# Tuning a minibinder against a DUF6294 family protein

A tryptophan on one strand of the target, a DUF6294 family protein from Streptosporangiaceae, meets both helices of a 66-residue minibinder. All structures and shifts in binding described here are computed, not measured.

Target sequence: MRGTRRMLGAVSTAAALITGLTFTTTGTAHAQDAADLPTKTFTFGTGRAGDCTMFSGAQWILRADGRAKFTGRVTSSDDDDAWLMWAKIKDADGAVLGWLRNSHANPTNRTKFVMNMPSHRDSYRWDLDYDDAEFSPRLFPLIEHMALSSHC

Starting binder: QPPPKKSKHAIFEAYPNGGGQQQQQQQFTPEEQKEYDRIMEQLDNDENEPELLRRLERLERRQQQQ

That tryptophan is Trp86, and the binder's Met40, Leu43 and Leu53 gather around it. The binder's strand also pairs, backbone to backbone, with the target's last strand, setting binder Phe12 among target Phe44, Met54, Trp83 and Leu148. The starting binder is the first working design.

## Variant 1

For S7Q, M40F and D46N, the model expects binding to fall. Binder Gln7 and Phe40 keep their predecessors' partners, while loop residue 46 moves its hydrogen bond from target Asn106 to Asn109. Binder Tyr36 loses its hydrogen bond to target His151, perhaps disturbed by the new ring one helical turn away. The changes are dropped.

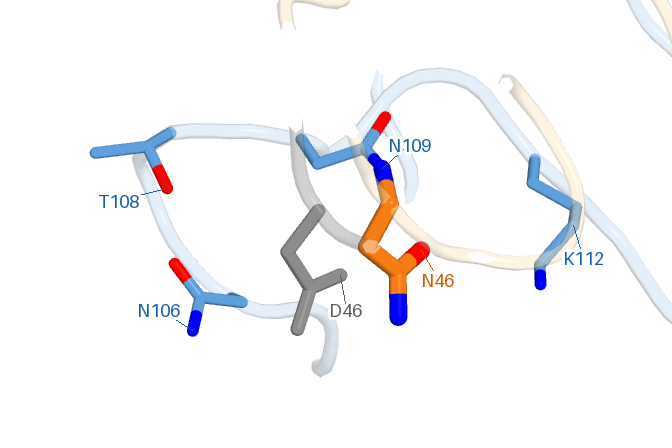
D46N near target Asn106 and Asn109, with the old side chain gray, the new one orange and target residues blue. In every panel, a dashed line is a polar contact in that particular model; the text follows the consensus of the predictions, so the two can differ.

## Variant 2

If the binder undergoes E13L and P16A, its complex is predicted to form far less readily. Leucine cannot make strand residue Glu13's hydrogen bond to target His145, and alanine offers less surface than loop residue Pro16 to target Phe42 and Glu144. The variant cannot be placed reliably, so either loss may matter.

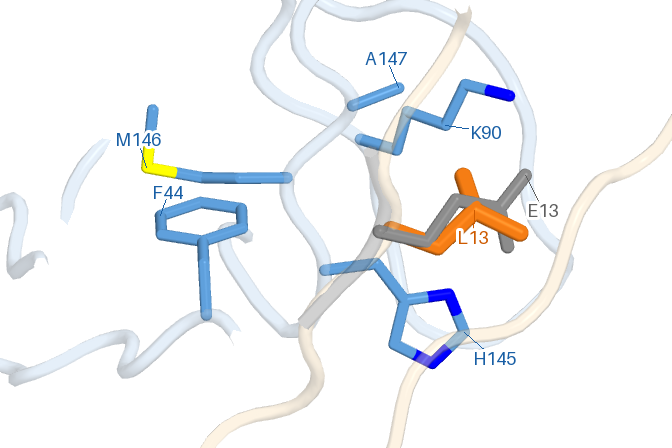
E13L beside target His145 and Ala147.

## Variant 3

The changes are Q21L, E49K and E60L, and the predicted hold is far looser, with no dependable pose. In the working design, Gln21 meets target Gly45, Glu49 hydrogen-bonds to the target backbone at Arg110 and Thr111, and Glu60 pairs with target Lys88. Removing both acids plausibly unmoors the second helix.

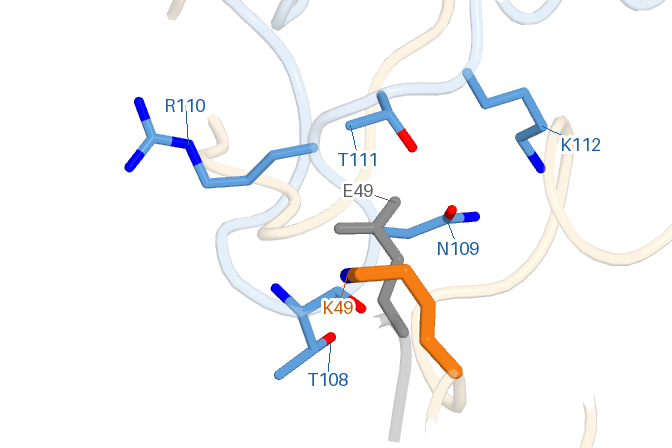
E49K at the target loop from Thr108 to Lys112.

## Variant 4

With Q21E, E49N and L53M, binding is expected to fall steeply. The new contacts are uncertain. Asparagine may be too short to reach the loop that Glu49 holds, and flexible methionine may fit less well than Leu53 among target Trp86, Trp99 and Thr111. The starting binder stays.

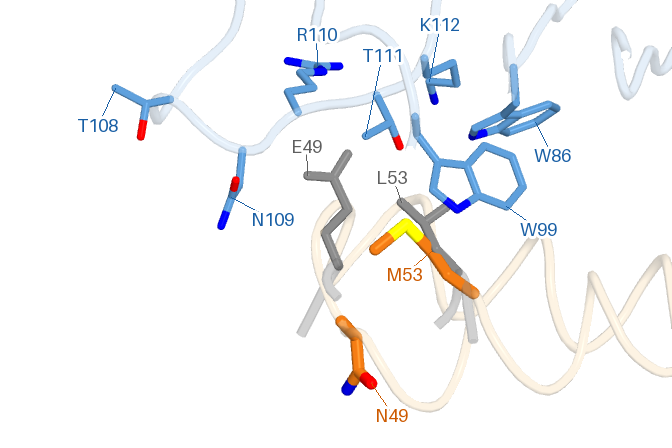
E49N and L53M with target Trp86, Trp99, Arg110 and Thr111.

## Variant 5

Given E13L, Y15N and R54L, the modelled complex forms more readily, and this becomes the working design. Leu13 keeps contact with target Ala147 but gives up the bond to His145, while residue 15 leaves target His145 and grazes Phe42. On the second helix, Leu54 brushes target Trp99, which binder Glu57 now also meets. Better cover for that ring may explain the gain. E13L is tolerated here, which casts suspicion on P16A in variant 2.

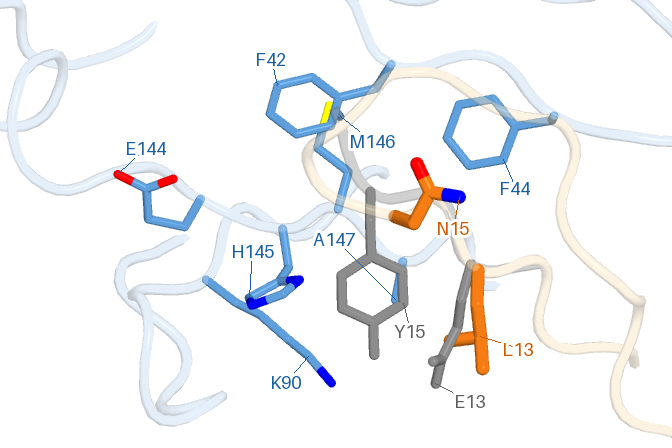
E13L and Y15N near target Phe42, His145 and Ala147.

## Variant 6

Changes: A10V, P16L and E57L. Predicted hold: much looser, with the binder's position unresolved. Strand residue Ala10 lies against target Ala49 and shares backbone bonding with Ser150, where branched valine may not fit. Leucine also cannot keep Glu57's salt bridge to target Lys88.

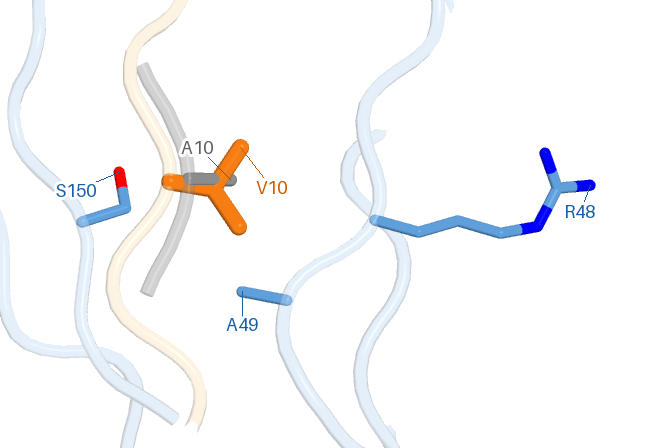
A10V among target Arg48, Ala49 and Ser150.

## Variant 7

For A10L, L53V and L54E, the model expects a large drop in binding and finds no convincing arrangement. Leucine could crowd the strand pairing at position 10. Valine shortens the side chain that reaches target Trp86 and Trp99, and glutamate puts charge where Leu54 skims Trp99.

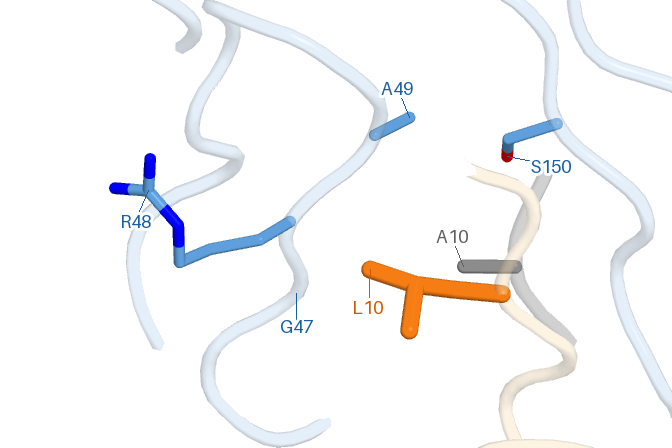
A10L with target Gly47, Ala49 and Ser150.

## Variant 8

If the binder takes I11L and D46N, the complex is predicted to form more readily, and both carry forward. Strand residue 11 adds faint contact with target Lys88 and Ser149, and Asn46 just reaches target Thr108. Meanwhile, binder Lys6 and Phe12 lose touch with target Gly50 and Arg48, respectively. These small shifts do not explain the gain.

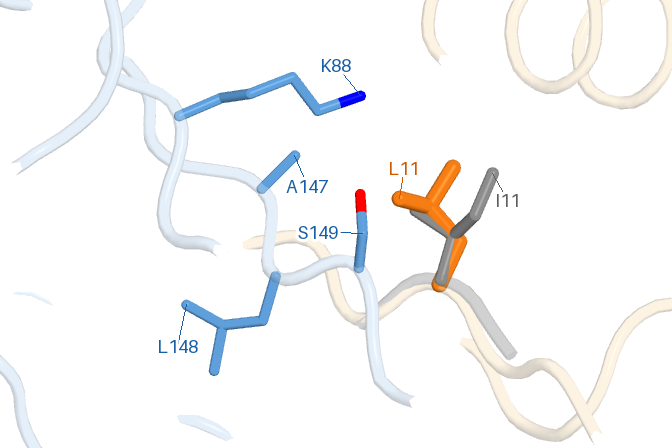
I11L near target Lys88, Ala147, Leu148 and Ser149.

## Variant 9

The changes P16F and M40L leave the computed hold far looser and the pose in doubt. Phenylalanine replaces a compact, rigid loop residue beside target Phe42 and Glu144. In the first helix, branched leucine may follow target Trp86 and His151 less closely than methionine does.

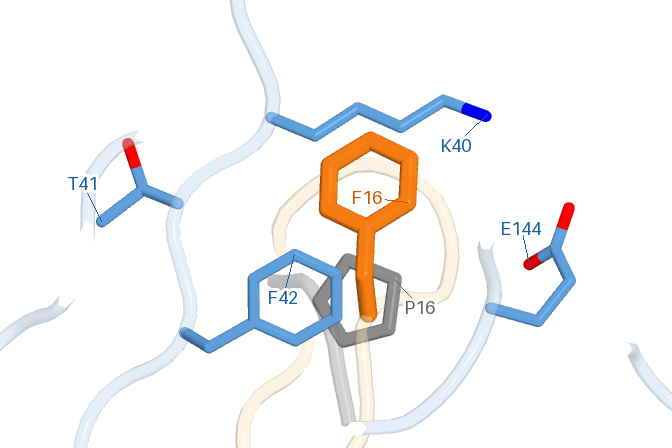
P16F beside target Phe42 and Glu144.

## Variant 10

With K6T and L53S, predicted binding falls sharply, and no trustworthy complex emerges. Lys6 has no steady partner in the current working design, so L53S is the likelier cause: small, polar serine would leave target Trp86 and Trp99 poorly covered.

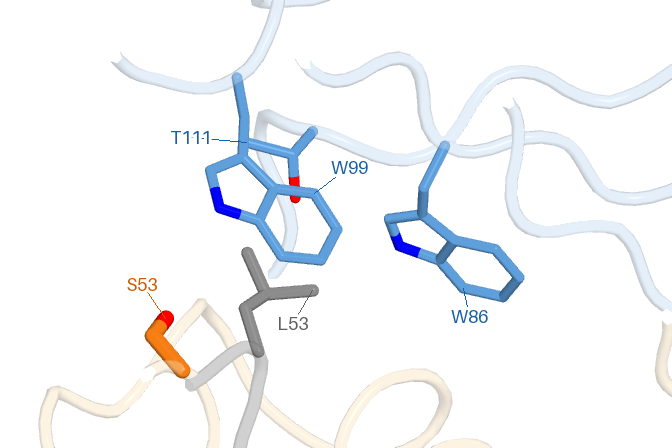
L53S with target Trp86, Trp99 and Thr111.

## Variant 11

After F12M and L56N, the complex is expected to form much less readily, and its geometry is uncertain. Phe12 fills a largely hydrophobic site that includes target Phe44, Met54 and Trp83, whereas helix residue Leu56 only grazes target Ser149. Losing the aromatic ring probably costs more, though it is not tested alone.

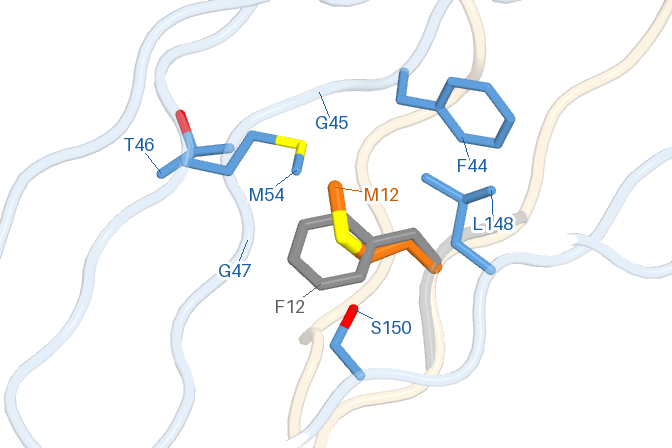
F12M among target Phe44, Gly47, Met54 and Leu148.

## Variant 12

Changes: K8I and A10V. Modelled hold: far looser, with no reliable placement. Loop residue Lys8 rests against the target's final residue, Cys152, and bonds to its backbone. Branching close to the main chain at either position may disturb the pairing, and A10V is shared with variant 6.

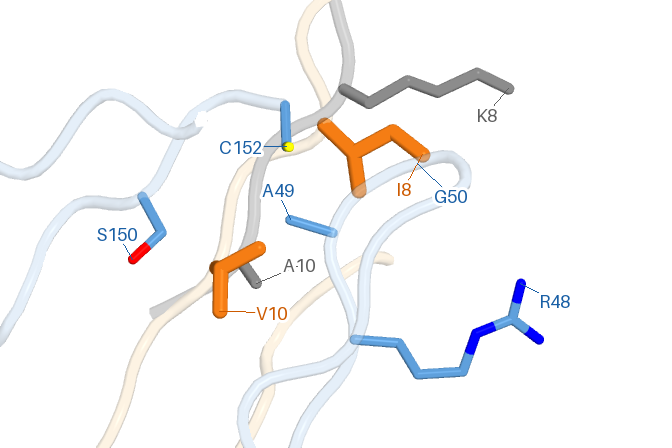
K8I and A10V near target Ala49, Ser150 and Cys152.

## Variant 13

For K8D, M40H and L53M, the model expects much weaker binding and leaves the contacts unresolved. Aspartate reverses the charge beside target Cys152, while the other changes reshape the binder's cover over target Trp86 and make it more polar. Any of them could be responsible.

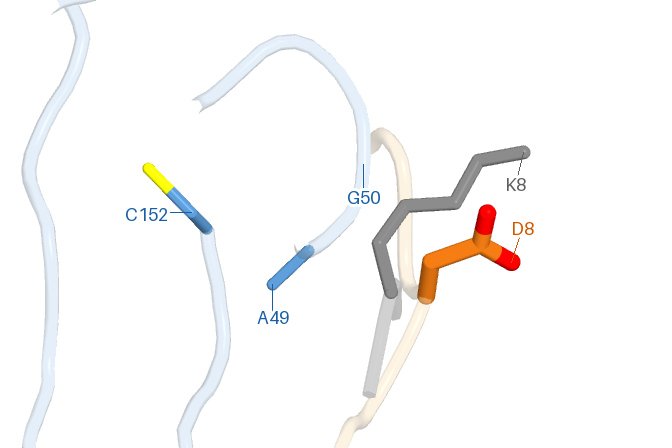
K8D with target Ala49, Gly50 and Cys152.

## Variant 14

If the binder undergoes K5R, N15S and N17S, the complex is predicted to form about as readily. Loop positions 5 and 17 have no steady target contact before or after. Ser15 loses Asn15's hydrogen bond to target His145, while binder Lys6 regains target Gly50, so that bond seems dispensable or compensated. The working design is unchanged.

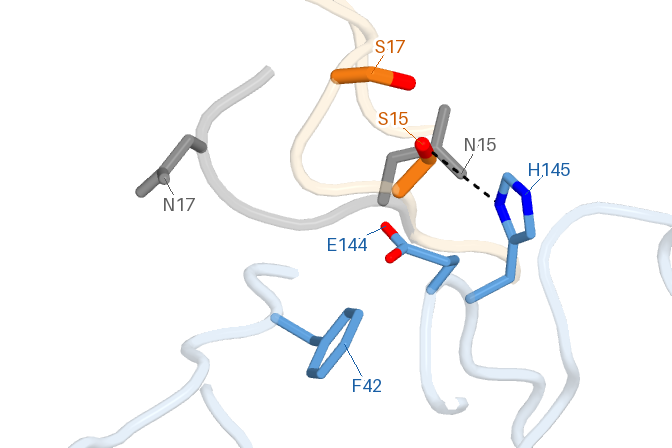
N15S and N17S near target Phe42, Glu144 and His145.

## Variant 15

The changes are S7Q and E57D, and the predicted hold is tighter, so both join the working design. Gln7 makes a backbone hydrogen bond to target Gly50 that Ser7 no longer makes. The shorter Asp57 keeps the salt bridge to target Lys88 and now lies against it, retaining Trp99 but leaving Val96. Binder Lys6 and Asn46 also settle against target Gly50 and Thr108. Either change may supply the benefit.

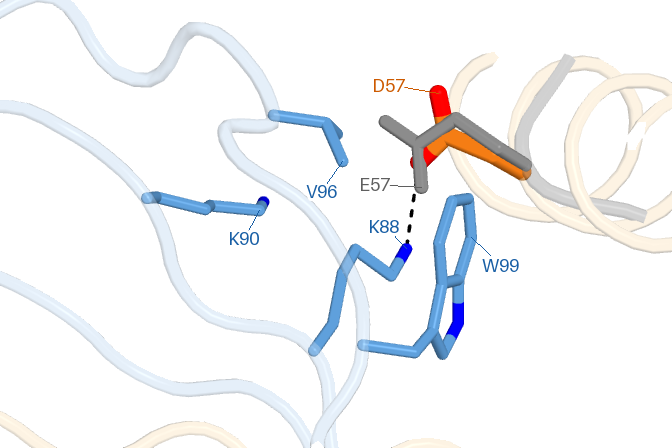
E57D among target Lys88, Val96 and Trp99.

## Variant 16

With K6I, A10S and Y36W, binding is expected to fall heavily, and the pose is unclear. Isoleucine cannot keep Lys6's salt bridge to target Asp51, serine adds polarity against target Ala49, and tryptophan lacks the hydroxyl with which helix residue Tyr36 probably bonds to target His151.

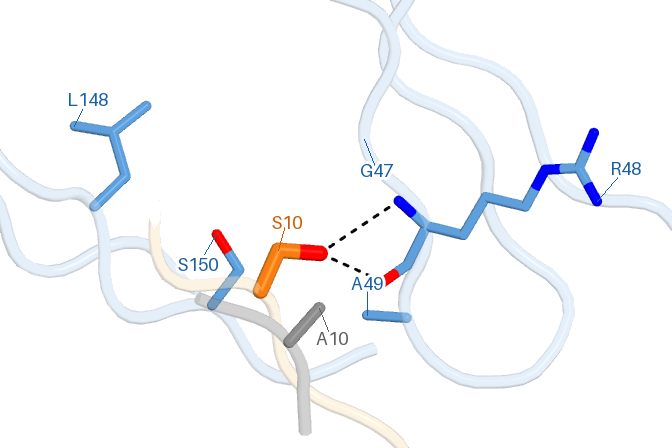
A10S beside target Ala49, Leu148 and Ser150.

## Variant 17

Given M40F and Q64E, the modelled complex forms far less readily. This is despite new salt bridges from Glu64, late in the second helix, to target Lys88 and Lys90, and from binder Asp44 to target Lys112. Phe40 adds contact with target Ser149, but binder Tyr36 loses target His151 entirely, and Asn15 loses its bond to target His145. As in variant 1, phenylalanine appears to compete with Tyr36.

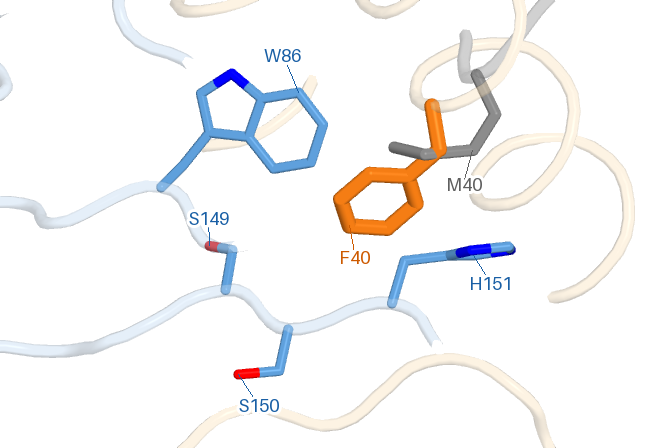
M40F with target Trp86, Ser149 and His151.

## Variant 18

Changes: N46D and D57Q. Predicted hold: far looser, without a credible pose. Aspartate restores negative charge beside target Thr108, and neutral glutamine cannot form a salt bridge with target Lys88. The lost bridge is a plausible cause, consistent with variant 6, but neither change is isolated.

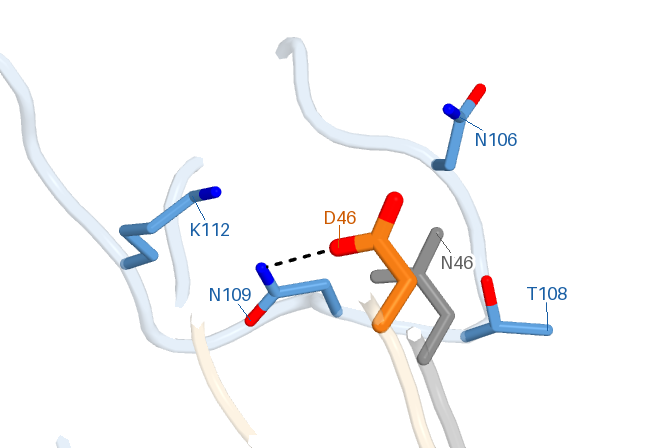
N46D near target Asn106, Thr108 and Asn109.

## What the target wants

The best design is variant 15, predicted to bind far better than the start. It carries S7Q, I11L, E13L, Y15N, D46N, R54L and E57D.

Final binder: QPPPKKQKHALFLANPNGGGQQQQQQQFTPEEQKEYDRIMEQLDNNENEPELLLRLDRLERRQQQQ

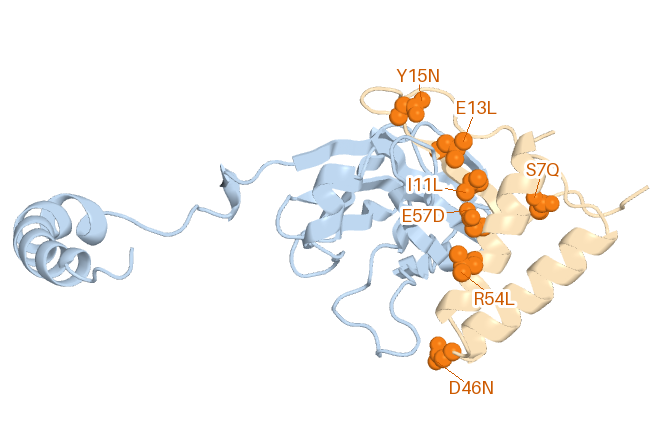
The final complex, with the target pale blue, the binder pale orange and side chains that differ from the start as orange spheres.

Every variant combines changes, so preferences at single positions are inferences. The predictions favor a binder strand paired with the target backbone from Met146 to Cys152, with Lys8 leading in, a small nonpolar Ala10 and an aromatic Phe12. Leucine is accepted at 11 and 13, and loop positions 5, 15 and 17 tolerate the polar replacements tried.

On the helices, they favor flexible Met40 and hydrophobic Leu53 against target Trp86, Leu54 beside target Trp99, and Tyr36 bonded to target His151. Acids suit binder position 49, facing the target backbone at Arg110 and Thr111, and positions 57 and 60, facing target Lys88.

The predictions disfavor variants that enlarge Ala10, replace Phe12, Pro16 or Leu53, put a ring or branch at position 40, or remove those acids. Extra salt bridges do not guarantee better predicted binding when existing contacts are lost along the way.